The binder covers a surface of a bacterial SnoaL-like domain-containing protein where helices, strands and loops meet. Aromatic and small side chains form a hydrophobic patch there, bordered by polar and often acidic residues.

Target sequence: MSMENQKDITLQFNEAITNQDIDGLAVLMTDDHVFIDSANTEFRGKDKALQAWQGFFEAFPEYKNVFDQVEAKTDTVVILGHSICPSNKELDGPAIWTAKVEGDKLAEWRVYEDTSENRKKLGIAG

Starting design, an 88-residue minibinder: SEEERRRRRRFLRLLFFLFFQFAEIAEDAFPDPEERRRAFRELIRGTRRILKEYNRMRENGEDGEFLEDEADRFIQKMMELMEELRNR

Here is the predicted structure of the unmutated complex.
Amino acid sequence: MSMENQKDITLQFNEAITNQDIDGLAVLMTDDHVFIDSANTEFRGKDKALQAWQGFFEAFPEYKNVFDQVEAKTDTVVILGHSICPSNKELDGPAIWTAKVEGDKLAEWRVYEDTSENRKKLGIAG
Amino acid sequence: SEEERRRRRRFLRLLFFLFFQFAEIAEDAFPDPEERRRAFRELIRGTRRILKEYNRMRENGEDGEFLEDEADRFIQKMMELMEELRNR
Repeated sequence: MSMENQKDITLQFNEAITNQDIDGLAVLMTDDHVFIDSANTEFRGKDKALQAWQGFFEAFPEYKNVFDQVEAKTDTVVILGHSICPSNKELDGPAIWTAKVEGDKLAEWRVYEDTSENRKKLGIAG
Repeated sequence: SEEERRRRRRFLRLLFFLFFQFAEIAEDAFPDPEERRRAFRELIRGTRRILKEYNRMRENGEDGEFLEDEADRFIQKMMELMEELRNR
């Protein structure tokens, strides 16, 4: 699997988030898709993830993730960016995400706090 | 500030935690699809109300000291909301 394909799948995933495209997310997820939050809590299962995203989109329709830097490494795409939500600015803030792609689908979507420790761990300058 | 960025990150994490938790229990707790949708809408409404209250407090400078227990307080309020939804 090429690094460019991994980046492309990850960018499509984020476009689906921005467009609140539940069907698009479903096409892009493996059946055993896992979401891992910044406290390392794992939420496993494609159907559970889709239901959670549906609720999030209904609660916060202006939410989007802005990718500032995207770099594919051997088996992981590393993203530096930030979230915005104009109607709920308490959700604005920097973030680091990682994505693991299997075939043409996203197997893992993971959030990290944007700290100097996590930047060093993930190979991000600065 | 880095502290303000961490607070905003905690809210986002807790929101996903809440919606994933609801997804985990929803079919068992609310077997009727219409009842499940109503419960979900109530969860969304309650979530927006609590966040709106937090935003008002921040904008007015009324609570500068809730940071250390913010995650625990938020989770407690959301768990109370979920319990209220189960009891109707």

All structures and outcomes here are computational predictions, untested by experiment.

The binder's first helix lays L12, L15, F16, F19 and F20 across the patch, which includes target F35, F43, W53, F56 and F60. Its second helix brings F40, I44 and R48 against the target's stretch from Q54 to A59. Each trial mutates the parent, meaning the best design so far, and is compared with it.

Trial 1, F40N/I44W, underperforms the parent in silico. Binder F40 rests on target Q54 and G55, and binder I44 on target E58 and A59. Asparagine offers less nonpolar surface, while tryptophan may be too bulky so close to a helix. The variant cannot be placed reliably on the target, so both explanations are inferences.

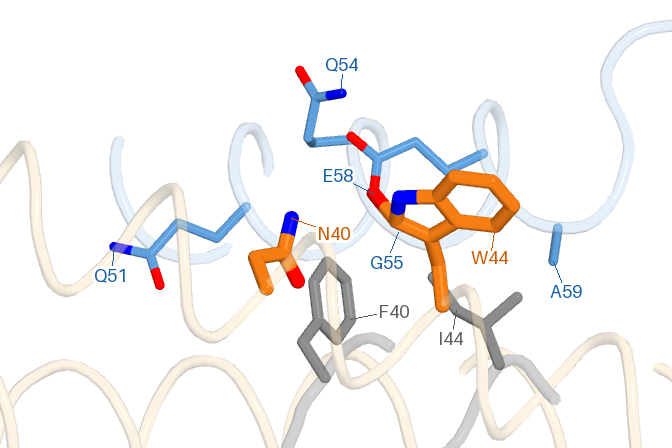
F40N and I44W beside target Q54, G55, E58 and A59, with old side chains gray, new ones orange and target residues blue. Throughout, dashed lines are the polar contacts of just the one model drawn; the discussion ignores those that don't recur across predictions.

Trial 2, F16P/F19V, is predicted to weaken binding greatly. Binder F16 lies against target F35, W53 and F56, and binder F19 covers target A52, G55 and F56. No dependable arrangement emerges for the variant. Losing both rings probably strips the hydrophobic center, and proline, which cannot donate a backbone hydrogen bond, may also distort the first helix.

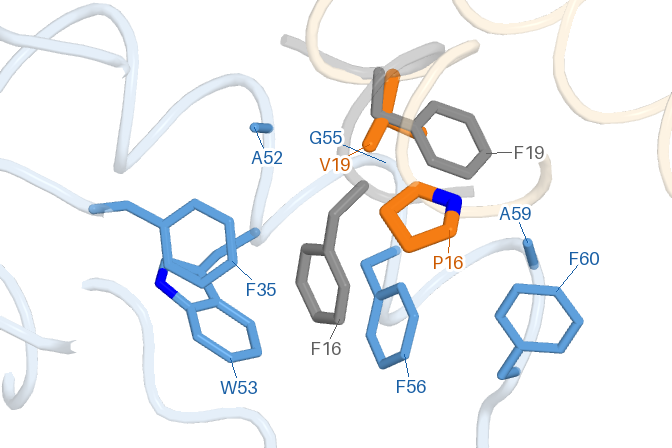
F16P and F19V with target F35, A52, W53, G55 and F56.

In trial 3, F20I/E24R, computed binding goes down sharply. Binder F20 spans target F35 and F43 on the strands and K48, A49 and A52 on a helix, whereas binder E24 only grazes target K48. The new contacts are uncertain, but a compact, branched isoleucine plausibly cannot bridge those surfaces as a flat ring does.

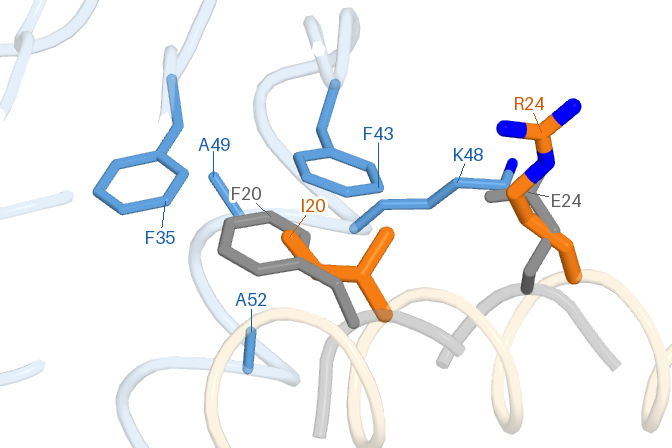
F20I and E24R with target F35, F43, K48, A49 and A52.

Trial 4, R5A/A23L, gives a poorer predicted binder. In the parent, binder R5 leans on target P94 and binder A23 sits against target K48 and Q51. Shortening the arginine may lose one contact and enlarging the alanine may crowd the other, though the variant's position is too uncertain to tell.

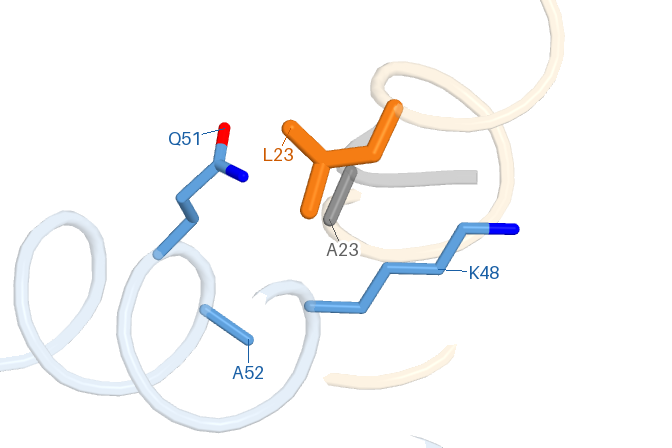
A23L next to target K48, Q51 and A52.

Trial 5, F19M/A23W, is inferior by the score. Binder M19 keeps target A52 and F56 but gives up G55, which binder W23 now touches along with target Q51 and A52. The binder shifts: its R8 gains a hydrogen bond to the backbone of target E90, but its L12 leaves target F56 and its F16 leaves target W53. The tryptophan may pry the helix off the aromatic patch.

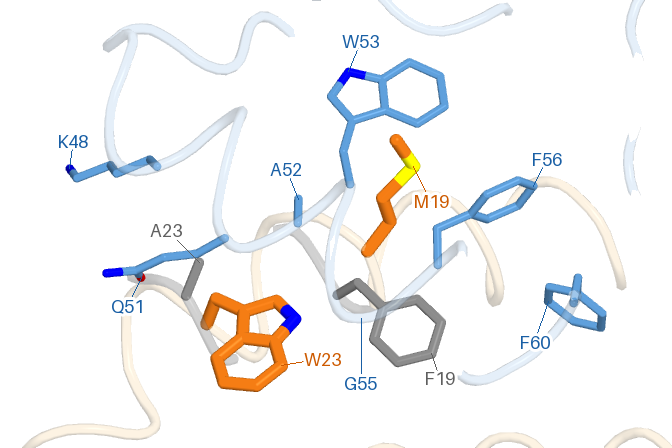
F19M and A23W with target Q51, A52, G55 and F56.

Trial 6, R9E/F20L/E24R, underperforms badly in silico. Binder R9 lies against target E113, so glutamate there could set two negative charges together. Leucine keeps binder position 20 hydrophobic but lacks the ring that meets target F35 and F43. Either could matter, and there is no trustworthy complex to inspect.

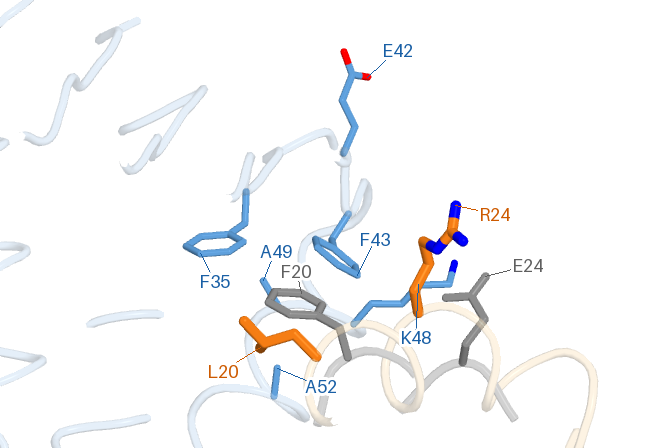
F20L and E24R among target F35, F43, K48 and A52.

With F16V/F20V in trial 7, computed binding falls steeply. Both binder phenylalanines touch target F35, and between them they reach target F43, W53 and F56. The variant finds no clear placement, probably because valine is too short to fill this space and is also a modest helix former.

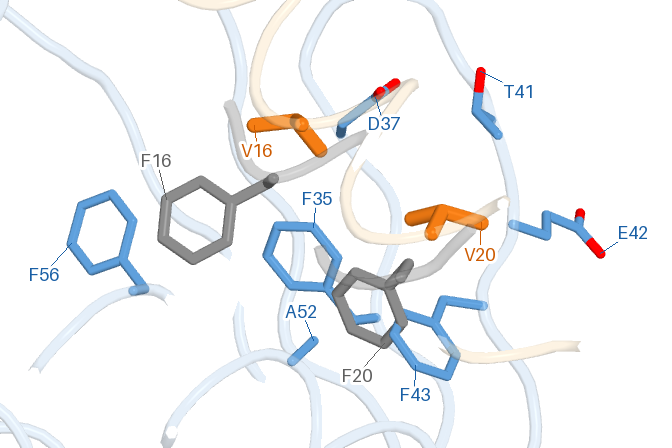
F16V and F20V with target F35, F43, A52 and F56.

Trial 8, F22E/R48D, is far inferior by the score. Binder R48 donates a hydrogen bond to the backbone of target A59, which aspartate's side chain cannot do, while binder F22 only brushes target Q51. Two added carboxylates may also suit this acidic surface poorly, although the variant's contacts are unresolved.

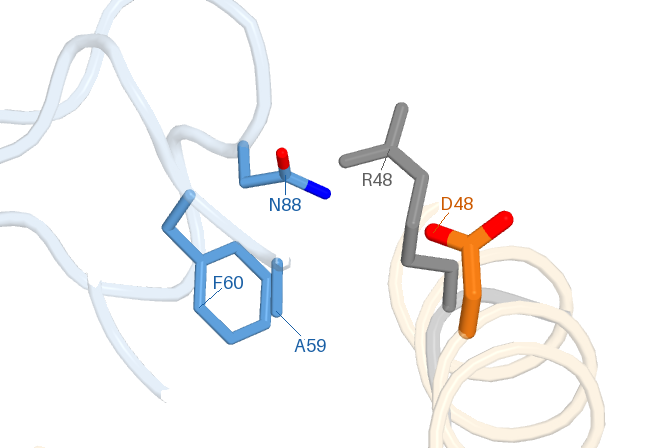
R48D laid onto the parent's pose, near target A59, F60 and N88.

Trial 9, R6K/R13K/F22L, yields a much poorer predicted binder. Binder R13 rests on target D37 and A39, while binder R6 has no steady partner and F22 is marginal. The mutations preserve charge, yet the complex becomes uncertain. The contacts do not explain so large a drop.

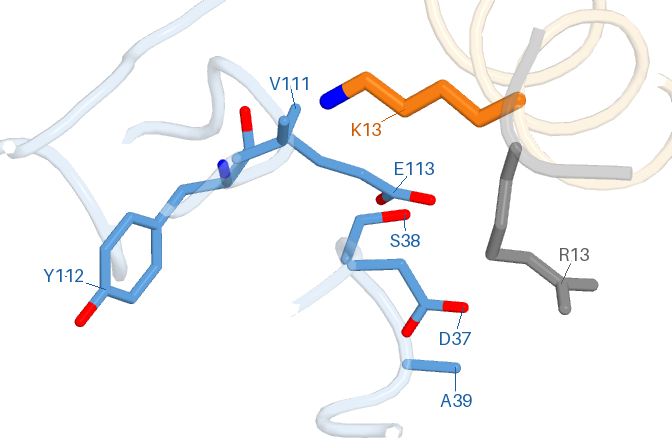
R13K laid onto the parent's pose, near target D37, S38, A39 and E113.

Trial 10, F19L/F20Y/R48N, is predicted to weaken binding. Leucine removes the ring over target G55 and F56, tyrosine adds a hydroxyl near target F35 and F43, and asparagine may not reach the backbone of target A59. Without a reliable placement, these possible costs cannot be separated.

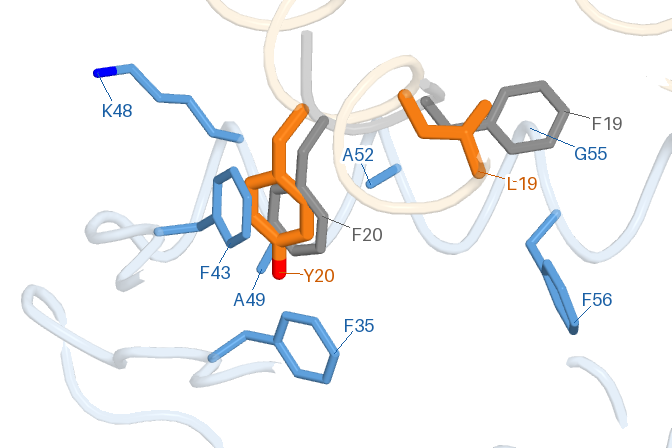
F19L and F20Y with target F35, F43, A52, G55 and F56.

Trial 11, R13D/F16L, outperforms the parent in silico. Where binder R13 lay on target D37 and A39, D13 hydrogen bonds to target S38, despite the like charge of target E113 nearby. Binder L16 keeps target W53 and F56 but lets go of F35. Binder F20 now reaches target W53 and binder T47 meets target F60, while binder R8 loosens from target D92. The smaller side chains may let the helix settle more snugly, though neither is tested alone. Both mutations are carried forward.

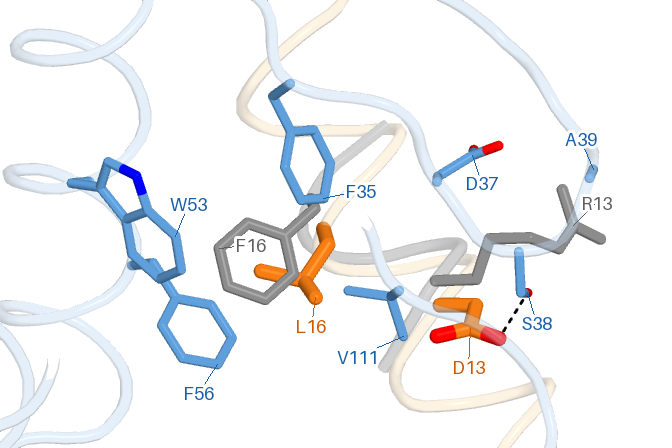
R13D and F16L with target F35, D37, S38, W53 and F56.

In trial 12, R8L/R48I, computed binding drops far below that of the new parent. Binder R8 only skims target E90 and D92, while binder R48 here hydrogen bonds to the backbone of target E58 and rests on A59. The variant's pose is undetermined, but hydrocarbon side chains can neither make that bond nor complement the nearby acids, which may account for the loss.

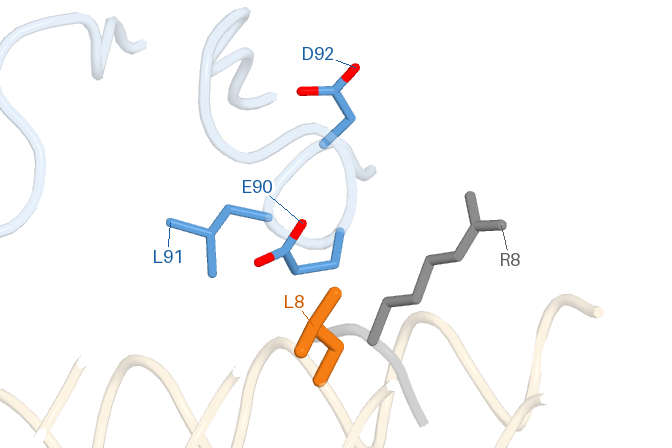
R8L beside target E90, L91 and D92.

Trial 13, L12A/N55E/D63S, is superior by the score. Binder L12 touched target F56, Y63 and L91, and alanine retains only L91. The vacated space may admit binder R9, which now hydrogen bonds to target Y63 and lies on G93. Binder E55 trades asparagine's hydrogen bond with target E90 for one with N88, while resting against both. Binder L16 picks up target F35, and binder T47 leaves target F60. Binder position 63, in a loop, has no steady contact before or after. The credit cannot be divided, and all three mutations join the parent.

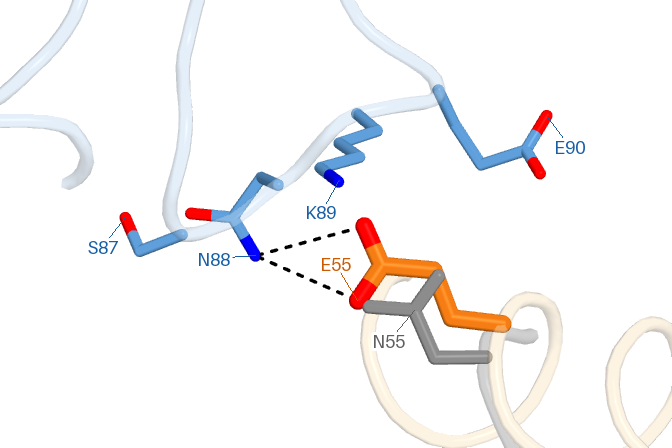
N55E with target S87, N88, K89 and E90.

Trial 14, R8H/L16F, makes a poorer predicted binder. Unlike the loosely placed arginine, binder H8 lies along target L91 to P94 and hydrogen bonds to the P94 backbone. Binder F16 gains target F43 and A52 but loses F56. Meanwhile binder R9 loses its hydrogen bonds to target Y63 and S83, and binder D13 approaches the like-charged target D37. These polar costs seem to outweigh the added packing.

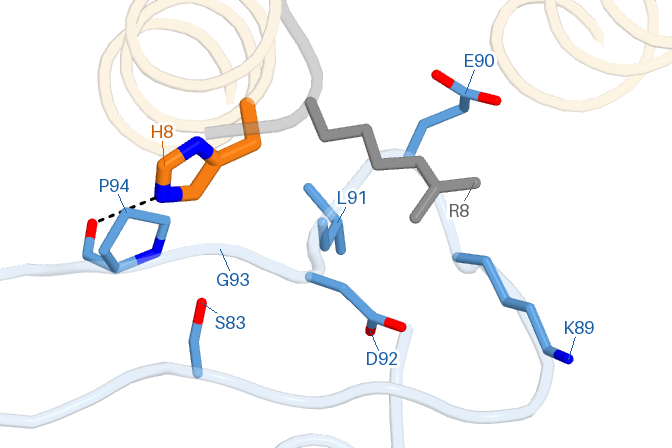
R8H along target L91, D92, G93 and P94.

Trial 15, L16F/I44V, underperforms by a wide margin in silico. Binder V44 keeps target E58 and A59 but no longer reaches G55. Binder F16 again leaves target F56, binder R9 loses its bond to target Y63, and binder D13 nears target D37. The repetition suggests that the larger ring disturbs this parent's polar contacts.

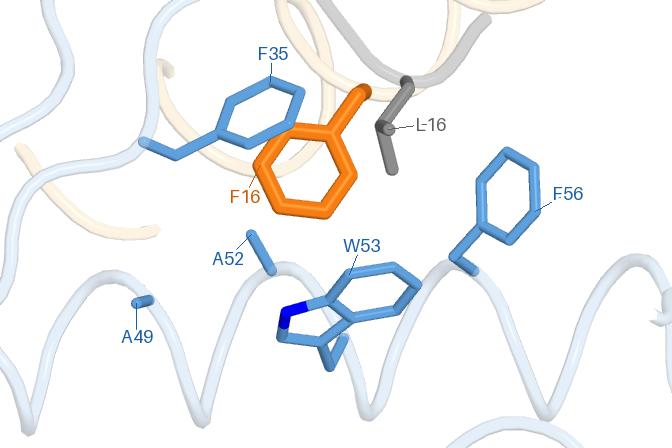
L16F among target F35, A52, W53 and F56.

Trial 16, L15M/L16F/F20Y, is predicted to weaken binding substantially. Binder M15 adds target F56 to its contact with F60. Binder Y20 hydrogen bonds to the backbone of target R44 but gives up F35 and W53, as though satisfying its hydroxyl draws the ring off the patch. Once more binder F16 lacks the contact with target F56, and binder R9 loses its bonds to target Y63 and S83.

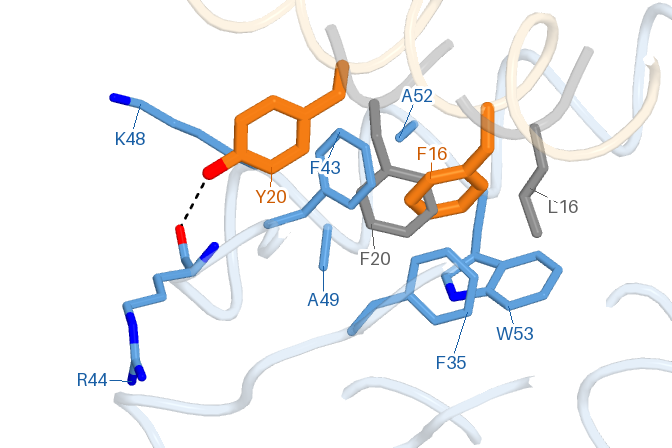
L16F and F20Y with target F35, F43, R44, A52 and W53.

The best design comes from trial 13 and carries L12A/R13D/F16L/N55E/D63S. It is a far better predicted binder than the start, with a confidently modelled interface.

Final sequence: SEEERRRRRRFADLLLFLFFQFAEIAEDAFPDPEERRRAFRELIRGTRRILKEYERMRENGESGEFLEDEADRFIQKMMELMEELRNR

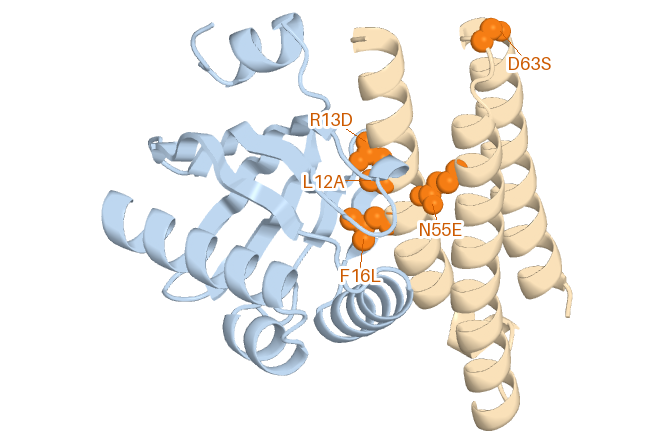
The whole final complex, with the target pale blue, the binder pale orange and side chains that differ from the start as orange spheres.

The predictions favor a hydrophobic face on the binder's first helix, with phenylalanines at 19 and 20 and leucines at 15 and 16 covering target F35, F43, W53, F56 and F60. Alanine suits binder positions 12 and 23. Around that center, they favor hydrogen-bonding side chains: binder R9 to target Y63 and S83, binder D13 to target S38, binder R48 to the backbone of target A59, and binder E55 to target N88. On the second helix, binder F40, I44 and L51 extend the packing, and binder R58 forms a salt bridge with target E90.

Because every trial combines mutations, the lessons for single positions remain inferences. They argue against replacing binder F19, F20 or R48, enlarging A23, or putting proline or valine at 16. They also disfavor restoring phenylalanine at 16, whose extra packing repeatedly comes with the loss of the bond between binder R9 and target Y63.